# Tuning a minibinder against Asuc_0343

The target is the UPF0225 protein Asuc_0343 from *Actinobacillus succinogenes*.

Target sequence: MTALCPCQSGLDYADCCEPFHSFKTCPQTAEQLMRSRYCAYVLKNIDYVIQTTVPGQQAQLDKTLLQDWANDTSWTGLQIVRHQPAVSKIHSKVEFNAFFKVNDEKQTHNENSLFVKIDGRWYFVDSTVELPNQKHPCLCGSGKKFKHCCGAYL

Starting binder: SERRRVRRKAERLIRRGERAARLAREQGDYDIAEMIERLIPLIEKLMKSPNFYKNQYLKIAVTMLVVLVRHVEKLSQ

Predicted complex (target, then binder):
Amino acid sequence: MTALCPCQSGLDYADCCEPFHSFKTCPQTAEQLMRSRYCAYVLKNIDYVIQTTVPGQQAQLDKTLLQDWANDTSWTGLQIVRHQPAVSKIHSKVEFNAFFKVNDEKQTHNENSLFVKIDGRWYFVDSTVELPNQKHPCLCGSGKKFKHCCGAYL
Amino acid sequence: SERRRVRRKAERLIRRGERAARLAREQGDYDIAEMIERLIPLIEKLMKSPNFYKNQYLKIAVTMLVVLVRHVEKLSQ
Repeated sequence: MTALCPCQSGLDYADCCEPFHSFKTCPQTAEQLMRSRYCAYVLKNIDYVIQTTVPGQQAQLDKTLLQDWANDTSWTGLQIVRHQPAVSKIHSKVEFNAFFKVNDEKQTHNENSLFVKIDGRWYFVDSTVELPNQKHPCLCGSGKKFKHCCGAYL
Repeated sequence: SERRRVRRKAERLIRRGERAARLAREQGDYDIAEMIERLIPLIEKLMKSPNFYKNQYLKIAVTMLVVLVRHVEKLSQ
């Protein structure tokens, strides 16, 4: 009848991540955003992953590459290690373990991800694409220097 | 540099992977061979990113290839 959400919340997908993935509502916390992005990776929904990355970085993301990567990765679980809801007025960090398997061998990916609030919405800060120079305006549009804004927490 | 070290390690792993895929096919392990064959071009594409050495997608893909290559190499001893 109903399927549990891959995000490990214990709720059905329709009552948990589906409203986020359909853009009906938006996550209210960085942790909720991180869980919804994990769920999107499980479901191979790369559009959601891109749309929830800092807007100024989205053009640098290669959708085809990310789709190919997602198609070959087999996720088996998620564990929140630590949530720091306010490392600044607009920044949050979420540390998590994402579990995956390779040839039936369990693997763990640990990540301490940075999220920034822009115009009332949380976004993932992607450090794998081009980043501003330390003294240039931050990628989040705050008007602060990168080294004193997102760059301070990466 | 870390960028250069990561590139060199990945390039060596890719060469091991190519050999391992051939061995896996010779042993009839077609699913493993096909996975290795998909991972190699994926890793090559990920290494083209400017900050590939910090890239979690590359890190995970490399982990997957290491596990598969070691499995094949152990069986071929």

Every verdict on binding here is computed from predicted structures, so neither the structures nor the outcomes are measurements.

## Helices 2 and 3 against target W69, F100 and H109

The first mutant puts L46F and Y57M into the binder, and predicted binding is about the same as for the starting design, our initial reference. In helix 2, F46 keeps leucine's contact with target L65 and also reaches target W69. In helix 3, M57 packs much as tyrosine does but loses the hydrogen bond to target Y41. A gain and a loss may be cancelling.

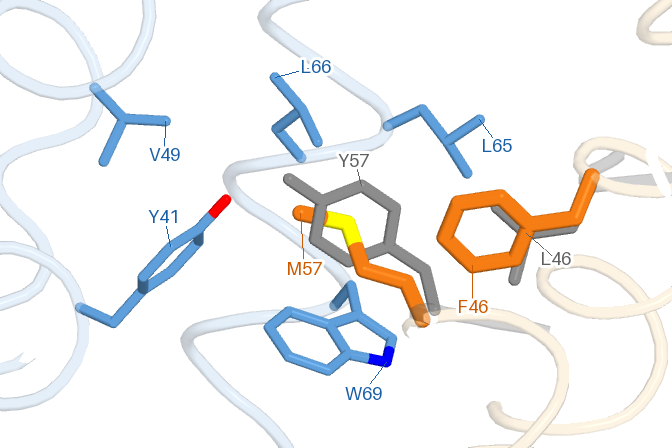
Binder L46F and Y57M, with old side chains in gray, new ones in orange, and target residues including Y41, L65 and W69 in blue. The close-ups each come from a single predicted structure, whose polar contacts are dashed; the discussion ignores those that don't recur across predictions.

Q56E alone has a neutral predicted effect. The glutamine only grazes target H109 and E111, whereas glutamate rests against both. It also brings a negative charge near E111, which may offset the closer fit.

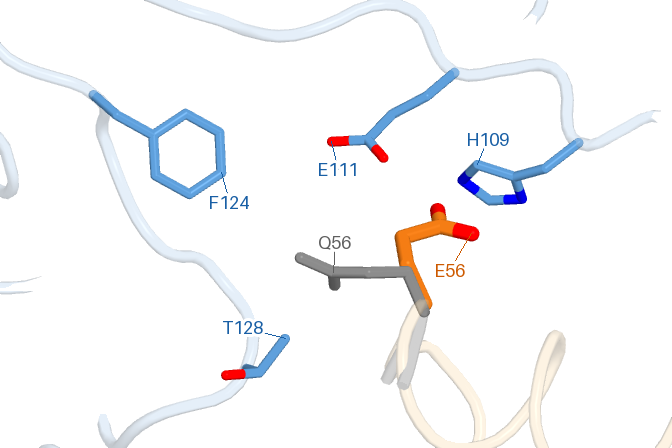
Binder Q56E beside target H109 and E111.

With M35Y and T63L, the binder is predicted to bind worse. Y35 adds a hydrogen bond to the backbone of target D72, but L63 retains only target Q107, whereas threonine also touches target F100. Losing that aromatic neighbour is a plausible cause, though the mutations are not separated.

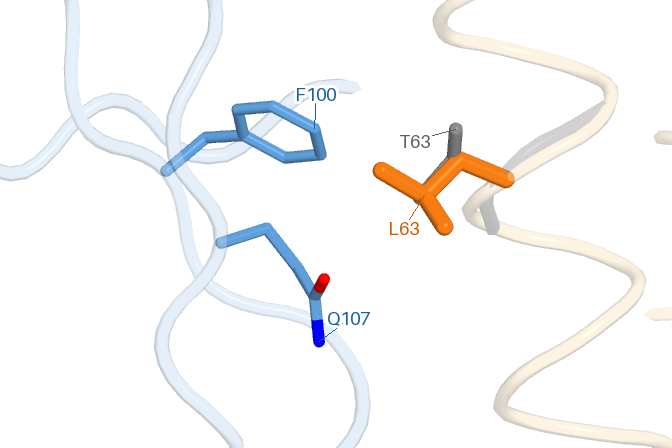
Binder T63L with target F100 and Q107.

Pairing Q56E with Y57I leaves predicted binding essentially unchanged. E56 now hydrogen-bonds to target H109, still close to the like charge of target E111. I57 stays against target W69 but gives up tyrosine's hydrogen bonds and its reach to target Y41 and L66, a loss this combination tolerates.

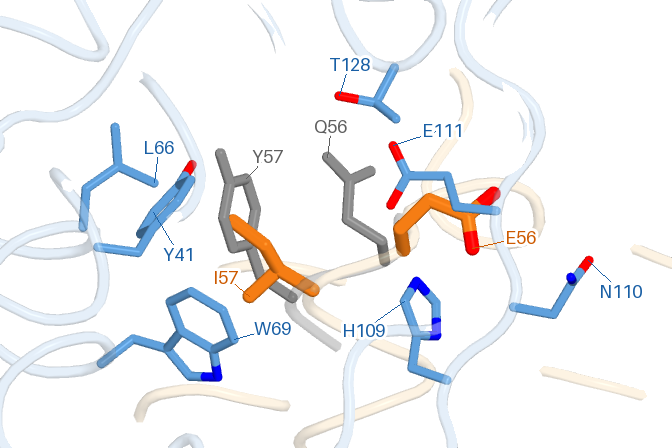
Binder Q56E and Y57I among target Y41, L66, W69, H109 and E111.

A61V makes the binder about as likely to bind as the reference, by the model. Valine fills out toward target W69, which alanine hardly reaches, but extra nonpolar contact here apparently counts for little.

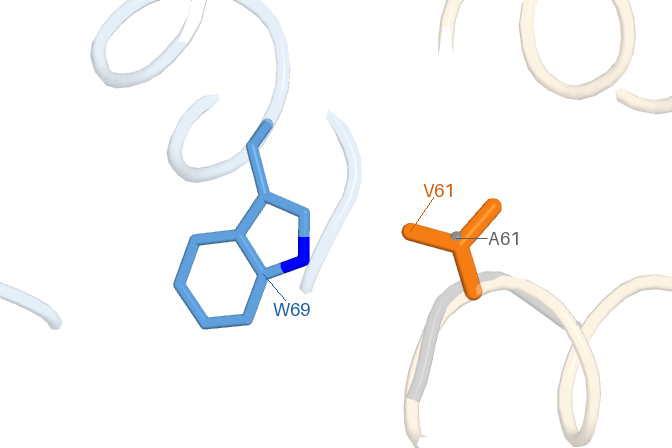
Binder A61V next to target W69.

K9E plus Q56E also gives no real change in predicted binding. Position 9, in helix 1, has no lasting contact with the target with either charge. E56 again lies against target H109 and E111, with the same potential for repulsion.

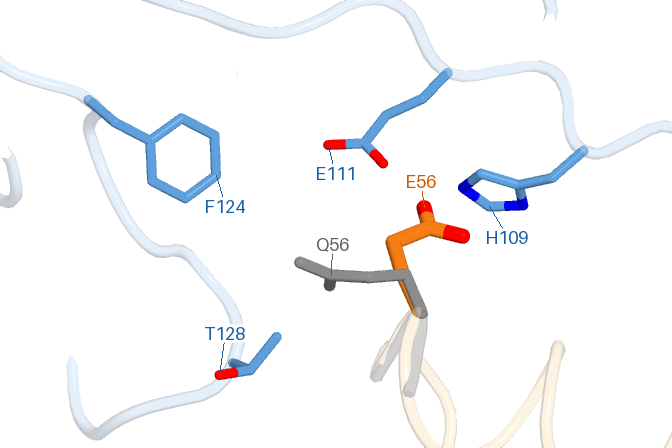
Binder Q56E near target H109, E111, F124 and T128.

For Y57M with T63L, the predicted effect is negative. M57 loses touch with target Y41, and L63 again leaves target F100. Since Y57M is tolerated in another pairing and both T63L mutants fall behind, position 63 is the likelier culprit.

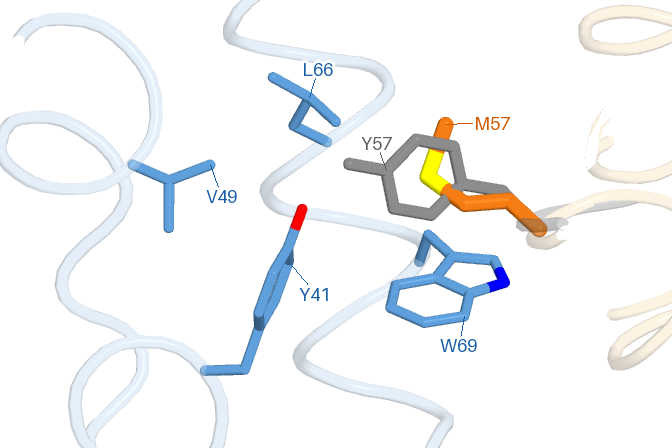
Binder Y57M with target Y41, L66 and W69.

Combining K45H and I60M makes predicted binding much weaker. H45 lies on target L65 as lysine does, and M60 keeps isoleucine's aromatic neighbours, target W69, W75, F100 and H109. Some packing disappears elsewhere, including binder L46 on target L65, but contacts at the mutated positions do not explain the drop.

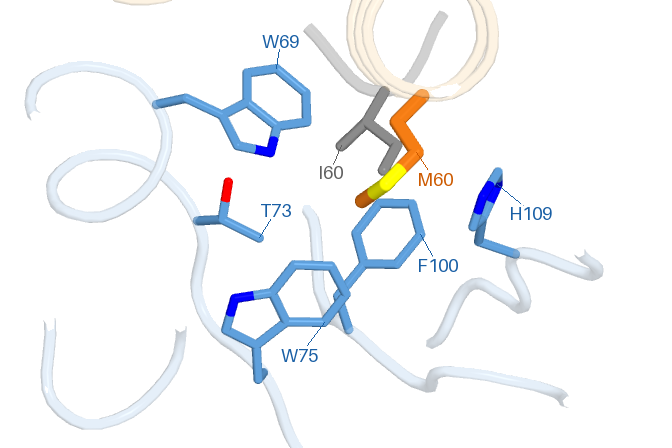
Binder I60M amid target W69, W75, F100 and H109.

The L46F and Y57L mutant is predicted to bind about as well as the reference, still the starting design. F46 again extends to target W69, while L57 holds on to W69 but loses target Y41 and L66. This could be another even trade.

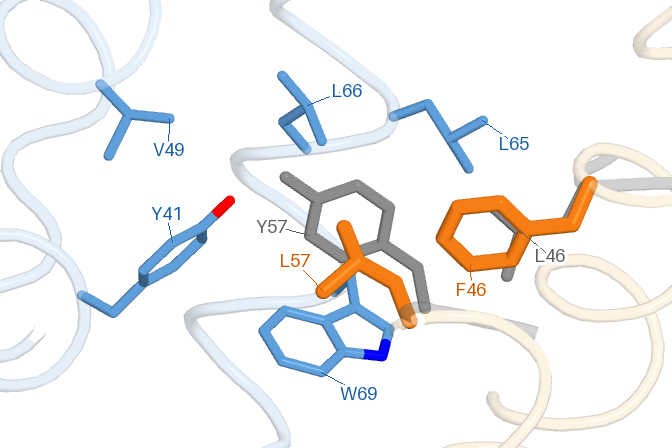
Binder L46F and Y57L facing target Y41, L65, L66 and W69.

## The binder's loop and helix 3

K54R together with A61T gives slightly stronger predicted binding, and both mutations enter the reference. Loop residue 54 only brushes target T128 as either lysine or arginine. T61 forms a hydrogen bond to target W69 that alanine's side chain cannot make. Given the neutral result with similarly sized valine, the hydroxyl is an attractive explanation, although A61T is never tested alone.

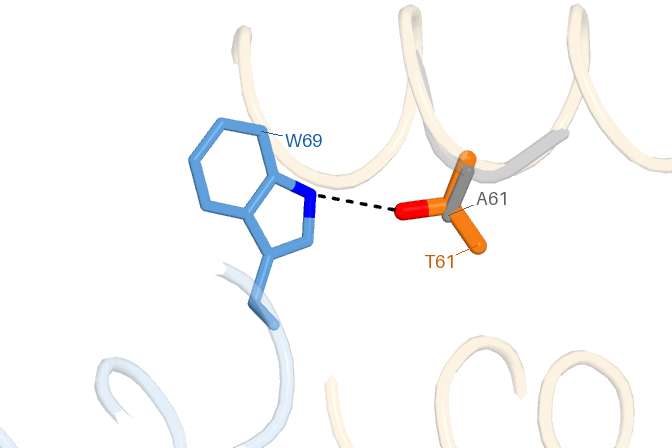
Binder A61T beside target W69.

Adding N55S and H71Y makes the binder more likely to bind, by the model, and this becomes the reference. S55 sits on target T128 as asparagine does, while Y71 loses histidine's hydrogen bond to target N103. The gains appear nearby in the loop: binder P50 meets target V129 and E130, and binder N51 forms a backbone-to-backbone hydrogen bond with target T128. Perhaps the smaller serine lets the loop settle closer.

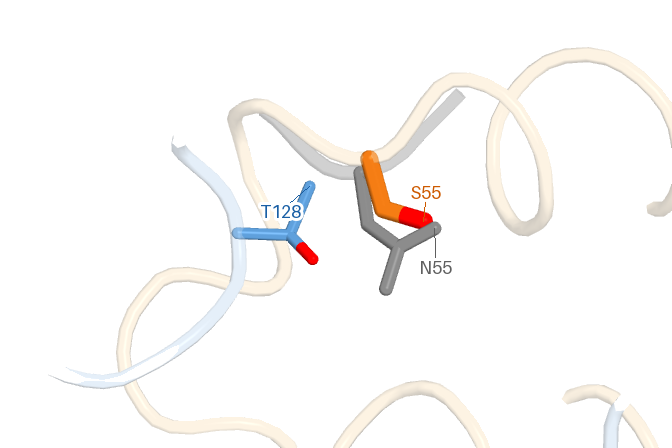
Binder N55S next to target T128.

I60L, on its own, has a strongly negative predicted effect. Leucine touches the same target rings as isoleucine, W69, W75, F100 and H109, yet binder P50 and R54 lose their packing on the target. These side chains are isomers with different branching, so the pocket probably senses shape, and a poor fit may shift the loop.

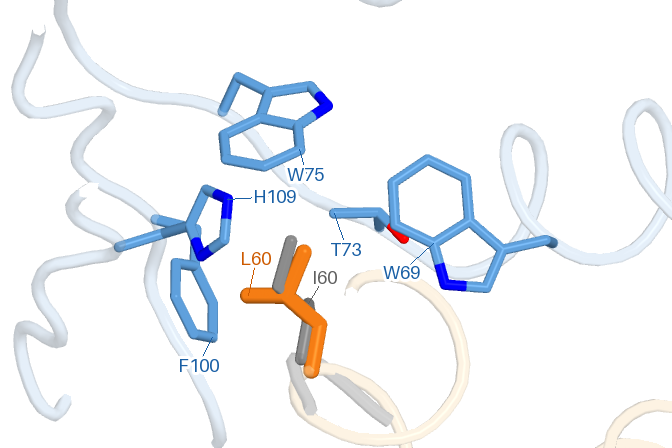
Binder I60L surrounded by target W69, W75, F100 and H109.

With V62M and the reversion Y71H, predicted binding holds level, so the reference stays. Neither residue at 62 makes steady contact with the target, and H71 regains its hydrogen bond to target N103. This suggests that Y71 is dispensable and N55S matters more in the earlier pair, though V62M clouds the comparison.

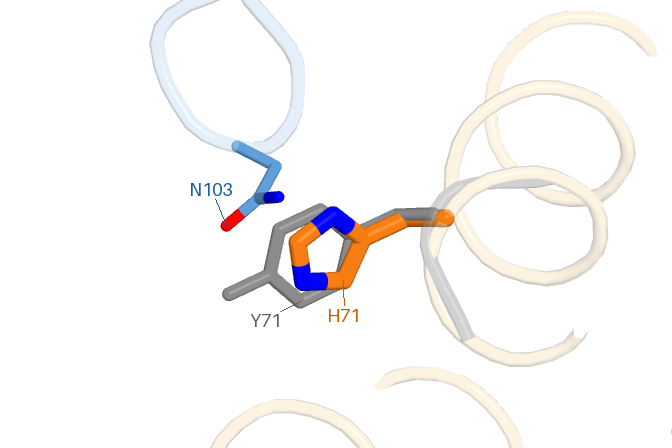
Binder Y71H beside target N103.

## Either side of target W69

L46F, now alone, is predicted to bind slightly better and joins the reference. Where leucine meets only target L65, the larger ring spans target L65, L66 and W69, a good chemical match for that nonpolar patch. Binder Y57 does lose its backbone hydrogen bond to target W69. Replacing Y57 may mask this small benefit in the earlier mutants, though they also start from a different reference.

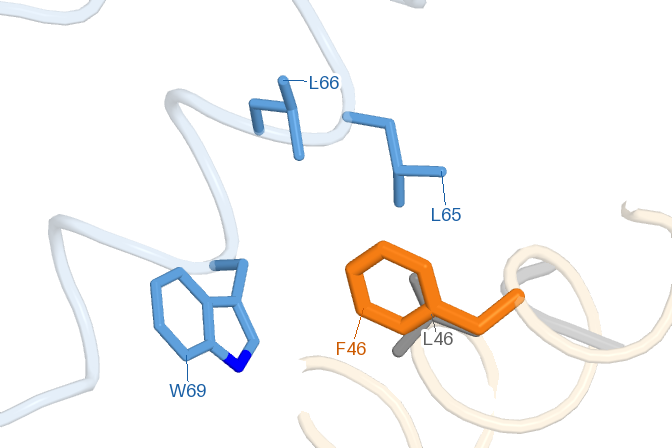
Binder L46F against target L65, L66 and W69.

R54L with I60S weakens predicted binding. L54 largely loses arginine's contact with target S127. S60 hydrogen-bonds to target W69 and touches target F100, but no longer reaches target W75 or H109, probably leaving the pocket underfilled. Either mutation could contribute. The penalty is smaller than for I60L, so hydrophobicity alone seems insufficient to explain position 60.

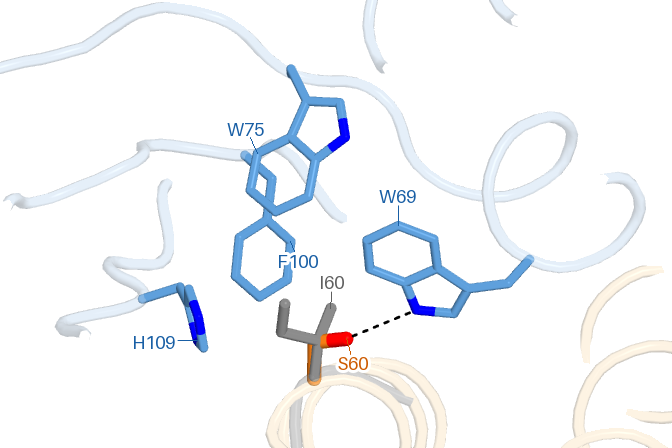
Binder I60S with target W69, W75, F100 and H109.

## The whole interface

The best design carries L46F, K54R, N55S, A61T and H71Y. Its predicted binding is much stronger than the starting design's, and its interface is modelled with confidence.

Final sequence: SERRRVRRKAERLIRRGERAARLAREQGDYDIAEMIERLIPLIEKFMKSPNFYRSQYLKITVTMLVVLVRYVEKLSQ

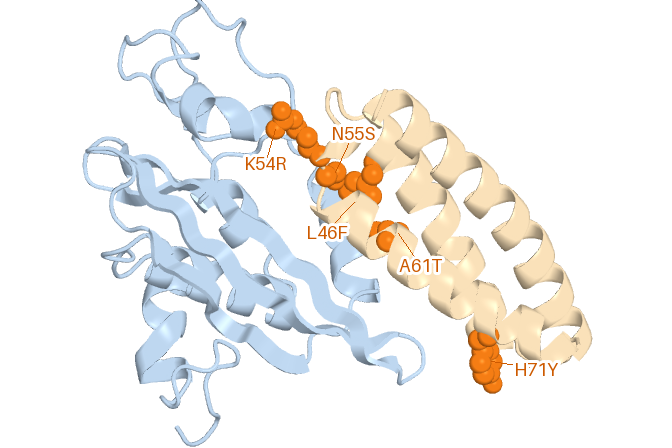
The final complex, with the target pale blue, the binder pale orange and side chains that differ from the start as orange spheres.

The predictions favor isoleucine at binder position 60, seated among target W69, W75, F100 and H109. Around it, they favor phenylalanine at 46 to cover target L65, L66 and W69, and probably threonines at 61, for a hydrogen bond to target W69, and at 63, for contact with target F100. They also favor a loop lying closely along target S127 to E130, apparently helped by a small serine at 55.

The salt bridge from binder R38 to target D72 and the nonpolar contacts of binder M64, V67 and L68 with target V102 persist, but no mutant tests them. Binder positions 56, 57 and 71 look tolerant in the combinations tried. By the model, the clearest thing to avoid is leucine at 60. Methionine or serine there and leucine at 63 are also suspect, although each appears only alongside another mutation.